# Side-chain replacements in a minibinder for a bacterial synthase

The surface covered by this binder was a patchwork of loops and helices, with aromatic and aliphatic side chains lying among charged ones. It belonged to 2-succinyl-6-hydroxy-2,4-cyclohexadiene-1-carboxylate synthase from Gammaproteobacteria.

Target sequence: MRRGKSEEKYVDVPGGSIYVRIWHPVEPPTSPPIVLLHDSLGCVALWREFPAQLSLSLGRTVVAYDRLGFGRSSERVERPSRRFIDEEAEIVFPSLCASLGLEAVVPFGHSVGGGMAIAIAAIHSRVKLCSSLIAESAQPFIEEQTINGIEAAKQYFSNPINMGKLTKYHGNKARWVLAAWTETWLDPEFRGWNLGCHLKEVQCPVLAIHGDNDEYGSVAFPNFIAGSASGHSLAVIMDRVGHVPHHEDPVKVMEIVKSFLAKVDGGSFVTVSS

The starting design, a 63-residue minibinder with three helices, could not be placed reliably on the target.

Starting sequence: MTEEEFEELFEELLEEFTDNGMPALQTPKNFRNMIEKFVAAQKKLGFSDEEIKENAKERVLQW

Predicted starting complex, target first:
Amino acid sequence: MRRGKSEEKYVDVPGGSIYVRIWHPVEPPTSPPIVLLHDSLGCVALWREFPAQLSLSLGRTVVAYDRLGFGRSSERVERPSRRFIDEEAEIVFPSLCASLGLEAVVPFGHSVGGGMAIAIAAIHSRVKLCSSLIAESAQPFIEEQTINGIEAAKQYFSNPINMGKLTKYHGNKARWVLAAWTETWLDPEFRGWNLGCHLKEVQCPVLAIHGDNDEYGSVAFPNFIAGSASGHSLAVIMDRVGHVPHHEDPVKVMEIVKSFLAKVDGGSFVTVSS
Amino acid sequence: MTEEEFEELFEELLEEFTDNGMPALQTPKNFRNMIEKFVAAQKKLGFSDEEIKENAKERVLQW
């Protein structure tokens, strides 16, 4: 095993092949790996140096993958269903864990990836797949602010120069990636979507990180997550931070995450079970 | 640091950040906030304006 280095691989899942990158700590880890779930336009590459920094700072394995349709993973033809968050949690994520031999994880999701982390923890609560979860800038429901942000992004990418920035990461999948986000989240039939029922099933500790300047969602989002989860939960609002805290202040994000995980590992949080 | 000096620094850093592929959900407004926060933190640590400019240029390479 290459300690203190990263490795790349492709993993077969239902629906195609997904690109996975794994950062190994210098010493063999004794705690569950962190699995990063990217946002609506993201991919492994767009985490930049954060996964390497996180792995070194925490002494944990960090896994990131491109969801089907994104980055270097297999393309998709059909738009995602309105159940796409649940489908990631029910189908792709367990297949990924099985292929990597992961029996316990900490999903760390950004934006919609945070919603997927919540769904994973809820759906797999019985088998205790998630020792904890981290939801960064996650949307547990839709606000007018959310709609306005997505409309602005749709307008921004109508310019081919700006679309080229998305094409840099997704290649010929870039239009599908944009449409999957904009067409789903702007669909009136999706407007009532929320994670309230999922959160009631989340028994593991929850960390919700949110910037007070987030363009896509108010601080109601982290407060709803922390107030609705059945497990012990913490909401941390970061001062003068927008939608991508791990890029905007990675040191502070790592400090927050390290403090949270130390409490989980030290038994300061009691998993709520019935 | 004067407002004019900050604007020159911001424009230089934004060019470097954009050349490395701005994250799709990151905006120039949020990047400005990142630089302002960095500069303020550096001032609290006692760095001179010239040291802050040099440190910021190194920092952007990691973003």

All structures here were predicted, and every verdict on binding was computed from them rather than measured. Each step made replacements in the running best and was compared with it.

## Step 1: Pro23Gln/Gln62Lys

Pro23Gln/Gln62Lys was predicted to be tolerated, with no real gain. It removed a rigid proline from the binder's loop after helix 1 and added a positive charge to helix 3. Neither version had a dependable pose, so contacts could not be compared, and the start remained the running best.

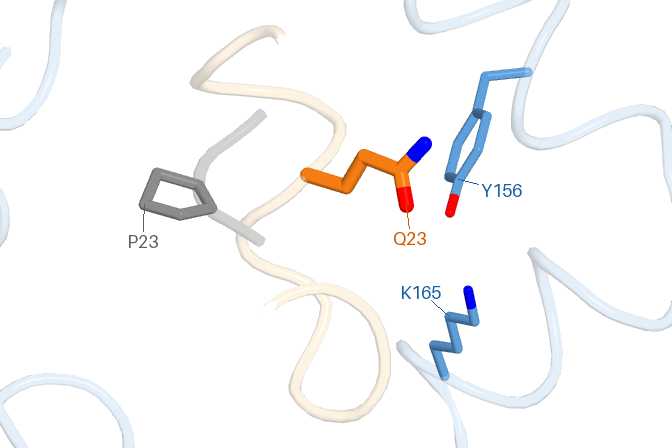
Pro23Gln near target Tyr156 and Lys165, with the old binder laid onto the new pose, the old side chain gray, the new one orange and target residues blue. The close-ups each come from a single predicted structure, whose polar contacts are dashed; a bond that most other predictions lack is treated as absent in the text.

## Step 2: Asp19Gly/Met34Ile

With Asp19Gly/Met34Ile, the modelled interaction got weaker. Glycine in binder helix 1 and branched isoleucine in helix 2 both suit a helix less well than the residues they replaced. That may have mattered, but there was no reliable pose to interpret. The pair was dropped.

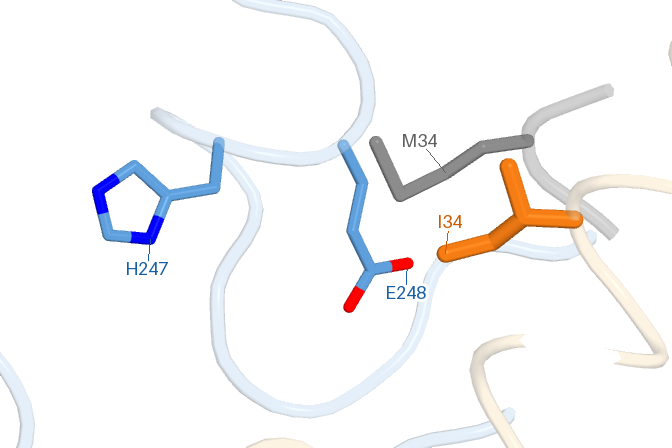
Met34Ile beside target His247 and Glu248.

## Step 3: Asn20Glu/Asn30Leu

Asn20Glu/Asn30Leu was predicted to be damaging and was set aside. The binder exchanged neutral amides, which can both donate and accept hydrogen bonds, for an acid in helix 1 and a hydrocarbon in helix 2. Its placement stayed uncertain, leaving the cause open.

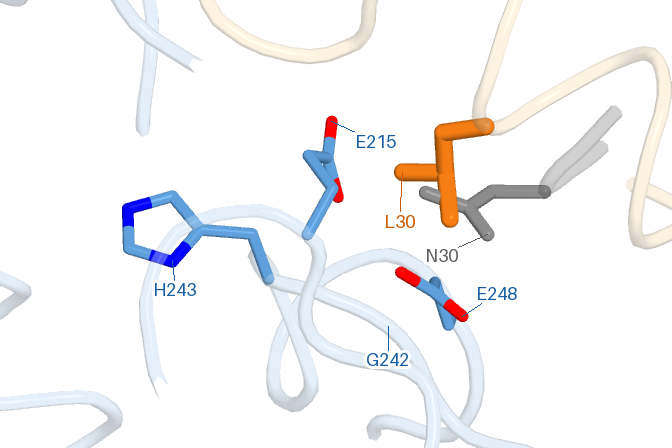
Asn30Leu among target Glu215, Gly242, His243 and Glu248.

## Step 4: Gln26Ile

Gln26Ile made the modelled interaction far stronger. The binder now took a well-defined pose, with its loop residue Ile26 resting against target Val244 and Glu248. Isoleucine probably suited the valine and the hydrocarbon stem of the glutamate, whereas burying glutamine's polar amide would carry a cost. The gain belonged to this replacement alone, and the variant became the running best.

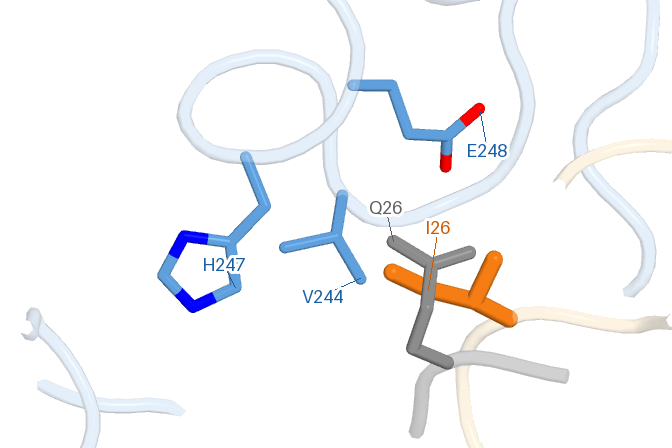
Gln26Ile with target Val244, His247 and Glu248.

## Step 5: Asn33Asp/Lys37His

Asn33Asp/Lys37His was predicted to be severely damaging. In binder helix 2, Asn33 had hydrogen-bonded to target Arg240, and both replaced residues had lain against that arginine. Binder Lys37 had also bonded to the backbone of target Asp239 and Arg240 and formed a salt bridge with Asp249.

The variant had no dependable pose and was discarded. Histidine's shorter reach, or a new negative charge near the target's acids, may have contributed.

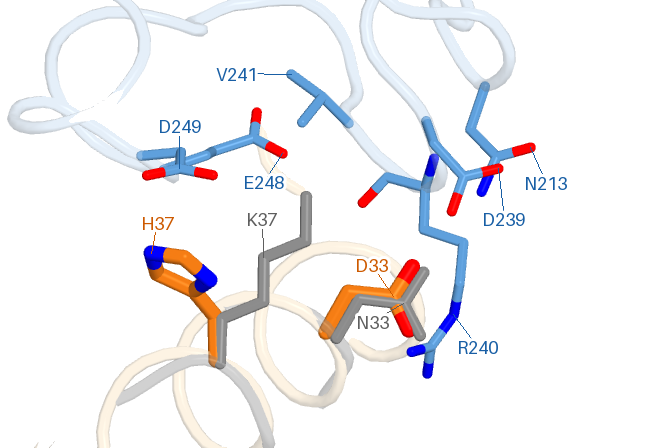
Asn33Asp/Lys37His laid onto the earlier design's pose, near target Asp239, Arg240 and Asp249.

## Step 6: Ala24Leu/Trp63Asp

The modelled interaction was essentially unchanged by Ala24Leu/Trp63Asp. Binder Leu24 leaned on target Tyr156, as alanine had. At the binder's tip, Asp63 traded a backbone hydrogen bond to target Arg48 for salt bridges with Arg48 and Lys168, while binder Met22 also met that arginine. Exposed salt bridges often barely repay the cost of displacing water, which may explain the result. Neither replacement was kept.

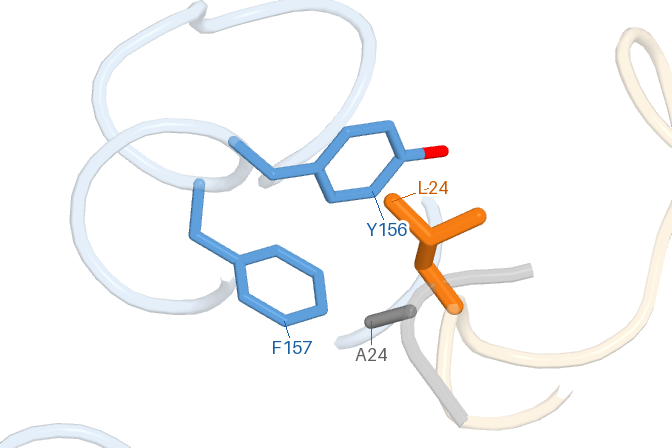
Ala24Leu next to target Tyr156 and Phe157.

## Step 7: Pro23Ile/Ala24Met

Pro23Ile/Ala24Met was predicted to be tolerated, leaving the running best in place. Binder Ile23 reached target Tyr156, where proline had made no consistent contact. Binder Met24 spread from target Tyr156 to Ala153 and Phe157, and its backbone bonded to Tyr216. The contacts did not explain why this broader coverage brought no benefit.

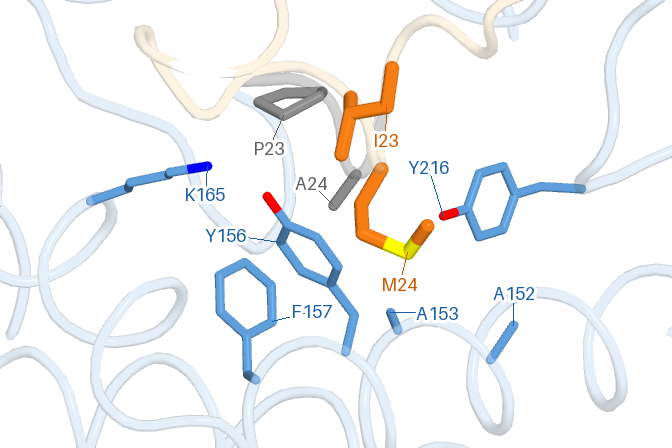
Pro23Ile/Ala24Met with target Ala153, Tyr156, Phe157 and Tyr216.

## Step 8: Thr27Ser/Trp63Phe

Thr27Ser/Trp63Phe was predicted to be advantageous. Binder Ser27 kept threonine's packing and hydrogen bond with target Glu215 and added a bond from its own backbone. Binder Phe63 retained the backbone bond to target Arg48 and settled against His247. Elsewhere, binder Arg59 gained a hydrogen bond to the backbone of that histidine, while binder Lys37 lost its salt bridge with target Asp249.

The smaller side chains may have allowed a closer fit, though their effects could not be separated. Both were carried forward.

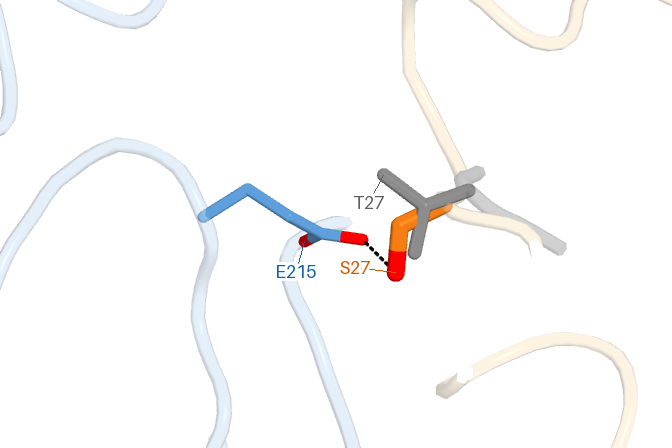
Thr27Ser beside target Glu215.

## Step 9: Met34Ala/Leu61Lys

After Met34Ala/Leu61Lys, the modelled interaction got much stronger. In binder helix 2, Ala34 lay against target Glu248 as methionine had. In helix 3, Lys61 only grazed target Arg48, where leucine had made no lasting contact.

The clearer change was at binder Asn20, which gained backbone hydrogen bonds to target Arg48 and Tyr169 and a hydrogen bond to Lys168. Removing bulk at position 34 perhaps let the binder seat itself better, but neither replacement was tried alone. The pair joined the running best.

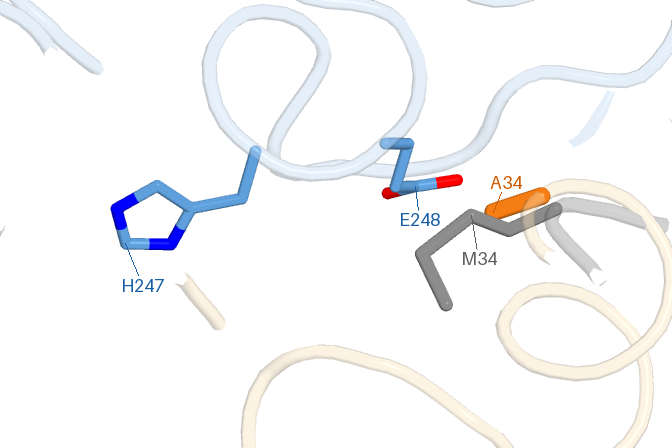
Met34Ala next to target His247 and Glu248.

## Step 10: Thr18Glu/Arg59His

Thr18Glu/Arg59His left the modelled interaction about level and was not adopted. Binder position 18, in helix 1, bonded to target Lys165 through its backbone, which glutamate could also do. Binder His59 gave up arginine's bonds to the backbone of target His247 and Glu248 and its contact with Pro250, and binder Met22 slipped off target Leu46. Those contacts therefore appeared dispensable here.

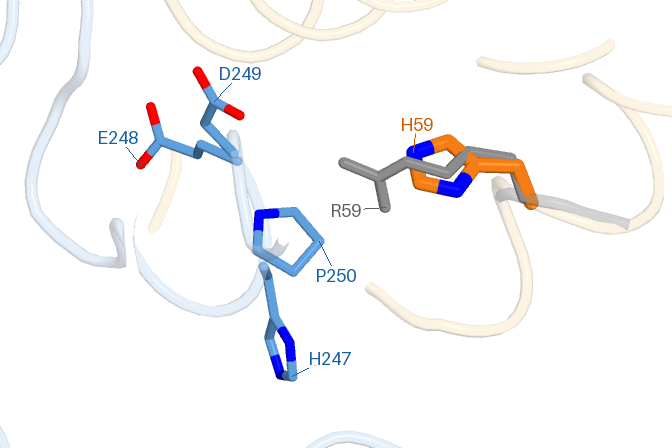
Arg59His near target His247, Glu248, Asp249 and Pro250.

## Step 11: Lys37Thr/Phe63Ile

Lys37Thr/Phe63Ile was predicted to be tolerated, and the running best stood. Binder Thr37 lost lysine's hold on target Asp239 and Arg240 and merely brushed Asp249. Binder Ile63 kept the backbone bond to target Arg48 but lacked the ring's packing against His247 and Glu248.

A new hydrogen bond from binder Asn30 to target Asn213 may have compensated. The result also cautioned against blaming step 5 solely on the loss of lysine.

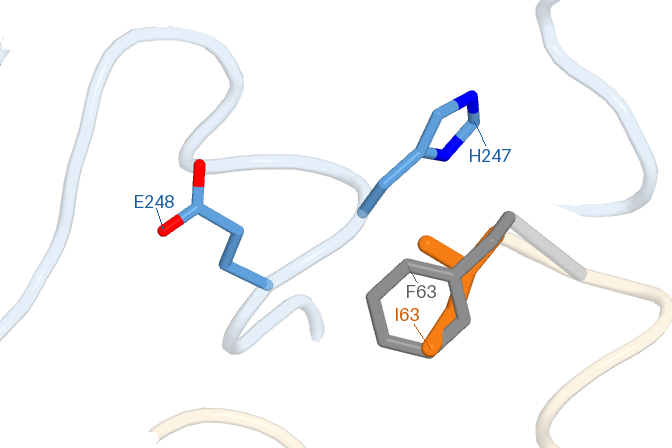
Phe63Ile alongside target His247 and Glu248.

## Step 12: Met22Gln/Lys61Asn

Met22Gln/Lys61Asn made little difference to the modelled interaction. In the binder's loop, Met22 had nestled among target Leu41, Leu46 and Leu166. Glutamine kept the Leu46 contact and hydrogen-bonded to target Asp39, while binder position 61 still only skimmed target Arg48.

Binder Pro23 gained contact with target Phe157 and Lys165, and binder Leu25 with target His243, but binder Asn20 lost its bonds to target Lys168 and Tyr169. Gains and losses plausibly cancelled, and the pair was not kept.

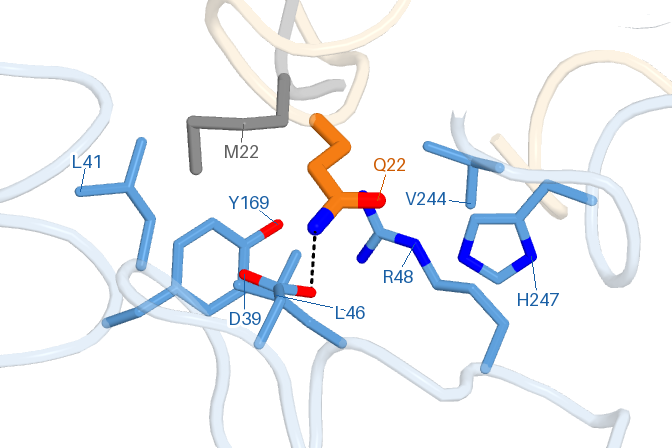
Met22Gln amid target Asp39, Leu41, Leu46 and Tyr169.

## Step 13: Ser27Glu/Lys61Leu

Ser27Glu/Lys61Leu was predicted to be tolerated but did not displace the running best. Binder Glu27 preserved the packing and backbone bond with target Glu215, though serine's side-chain bond gave way to a close approach of like charges. Binder Asn30 gained a bond to target Asn213.

The restored binder Leu61 hardly met target Arg48, much like lysine. This suggested, without proving it, that Met34Ala had mattered more in step 9.

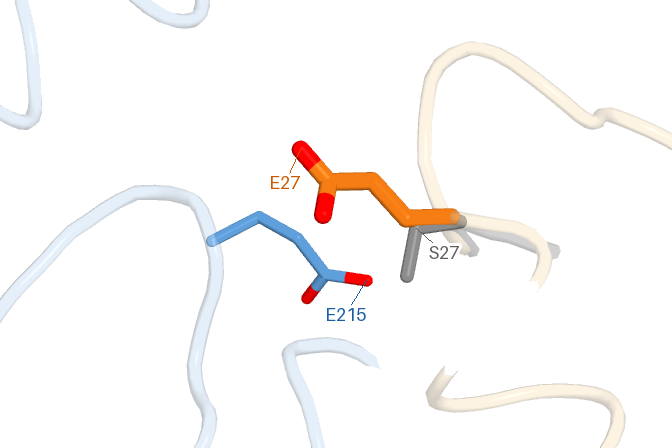
Ser27Glu next to target Glu215.

## Step 14: Asn20Val

With Asn20Val, the modelled interaction held steady. Binder Val20 kept the backbone bond to target Arg48 but lost the bonds to Lys168 and Tyr169, and binder Met22 drew away from target Leu41 and Leu166. The lost hydrogen bonds were thus unlikely to account for the large gain in step 9. Asparagine stayed in the running best.

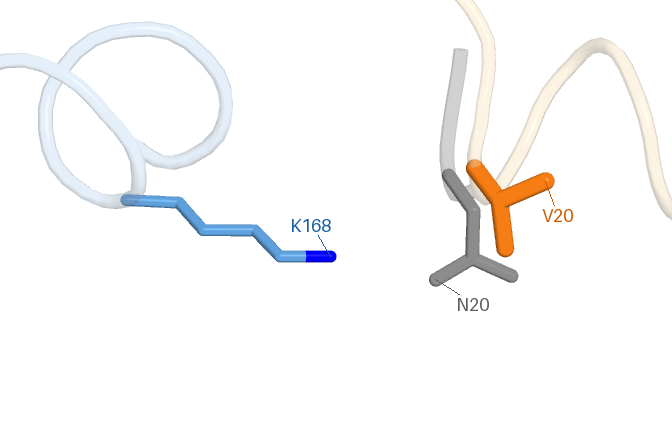
Asn20Val near target Lys168.

## Step 15: Met22Ile

Met22Ile was predicted to be neutral and was not carried forward. Binder Ile22 still touched target Leu41 and Leu46, exchanging Leu166 for Tyr169. Binder Asn30 gained a bond to target Asn213, while binder Ala24 left target Tyr156. Together with the glutamine variant, this suggested that the leucine-rich patch accepted several medium-sized side chains.

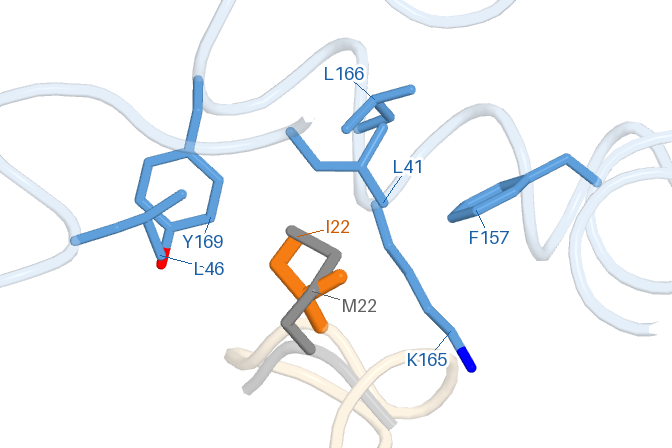
Met22Ile among target Leu41, Leu46, Leu166 and Tyr169.

## Step 16: Thr18Asp/Lys29Leu

Thr18Asp/Lys29Leu scarcely moved the modelled interaction. Binder Asp18 maintained the backbone bond to target Lys165, as threonine and glutamate had. In helix 2, binder Lys29 had only glanced off target Asn213, and leucine found no regular partner. Neither side chain seemed important to the interface, and the running best was unchanged.

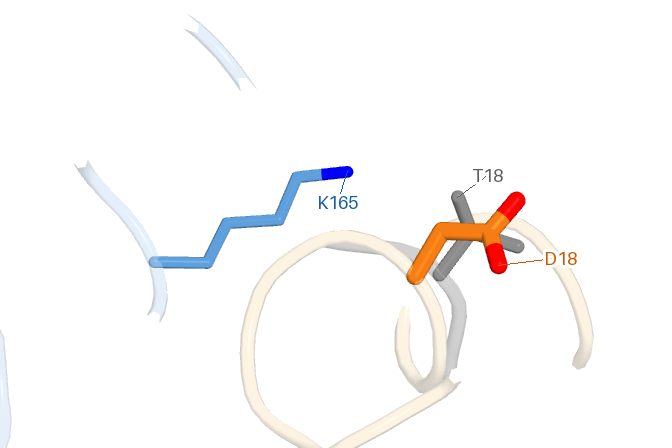
Thr18Asp beside target Lys165.

## Step 17: Pro23Arg/Ile26Tyr

Under Pro23Arg/Ile26Tyr, the modelled interaction got weaker. Binder Arg23 lay on target Tyr156, as proline did in the running best. Binder Tyr26 kept contact with target Val244 and Glu248 and added packing and a hydrogen bond with His247. However, binder Asn20 lost its bonds to target Arg48, Lys168 and Tyr169.

The bulky ring, or the arginine, may have shifted the loop and the adjoining end of helix 1. The pair was rejected.

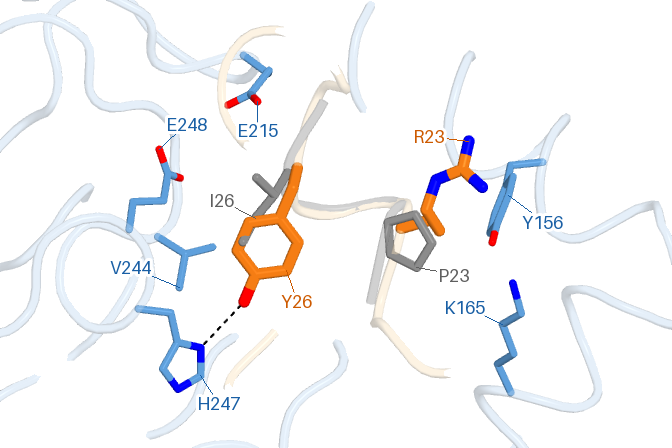
Pro23Arg/Ile26Tyr with target Tyr156, Val244, His247 and Glu248.

## Step 18: Ser27Tyr/Ala34Tyr

Ser27Tyr/Ala34Tyr was predicted to be highly damaging and was discarded. Binder Ser27 had sat against target Glu215, and binder Ala34 against target Glu248. With large rings at both positions, the binder could no longer be placed with confidence. Crowding was a likely cause, although either tyrosine could have been responsible.

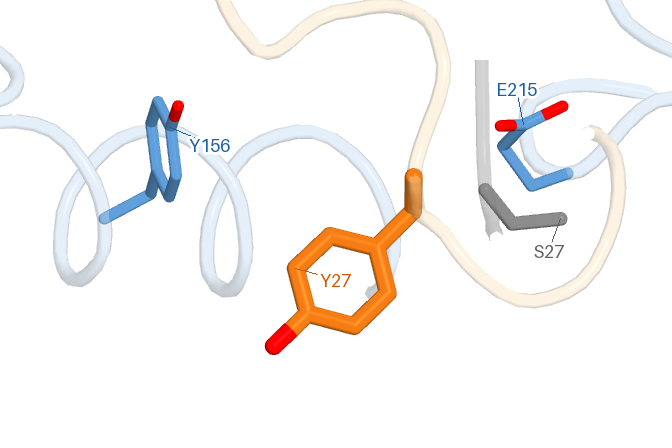
Ser27Tyr near target Tyr156 and Glu215.

## The overall best: Gln26Ile/Thr27Ser/Met34Ala/Leu61Lys/Trp63Phe

The best design combined the replacements from steps 4, 8 and 9. Its interface was confidently predicted, and its modelled interaction was far stronger than that of the start.

Final sequence: MTEEEFEELFEELLEEFTDNGMPALISPKNFRNAIEKFVAAQKKLGFSDEEIKENAKERVKQF

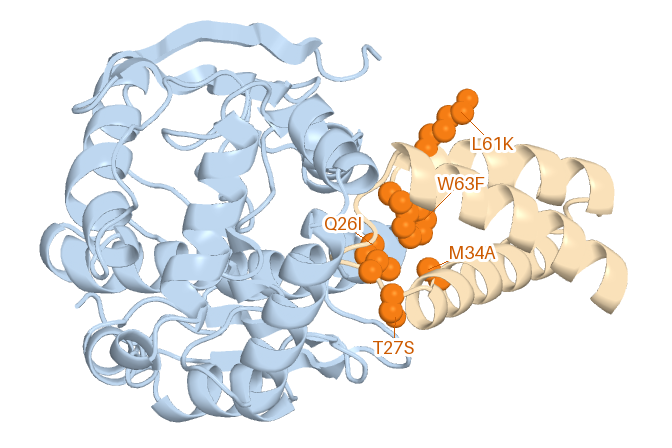
The whole final complex, with the target pale blue, the binder pale orange and the side chains that differ from the start as orange spheres.

## What this target wanted from a binder

The predictions favored a largely hydrophobic binder loop. The clearest preference was for isoleucine at position 26, against target Val244 and Glu248. Binder Met22 covered the target's leucine patch, Pro23 and Ala24 met target Tyr156, and binder Leu25 lay on target Leu41 and Tyr216. Positions 22 to 24 accepted several alternatives without improving.

Beside the loop, the predictions favored small residues: serine at binder position 27, bonding to target Glu215, and alanine at 34, against target Glu248. Each arrived with a second replacement, and glutamate was also tolerated at 27. Polar residues in binder helix 2 extended the interface, with Asn30 bonding to target Asn213 and Glu215, and binder Asn33, Glu36 and Lys37 engaging target Arg240. At the binder's end, Gln62 and Phe63 met target Arg48 and His247. Binder positions 18, 20, 29, 59, 61 and 63 all allowed other side chains.

The combinations to avoid, by these predictions, were chiefly tyrosines at 27 and 34 and aspartate at 33 with histidine at 37, followed by Pro23Arg/Ile26Tyr and, in the starting design, Asp19Gly/Met34Ile and Asn20Glu/Asn30Leu. Overall, the models favored compact side chains that fitted closely over larger ones that simply touched more of the target.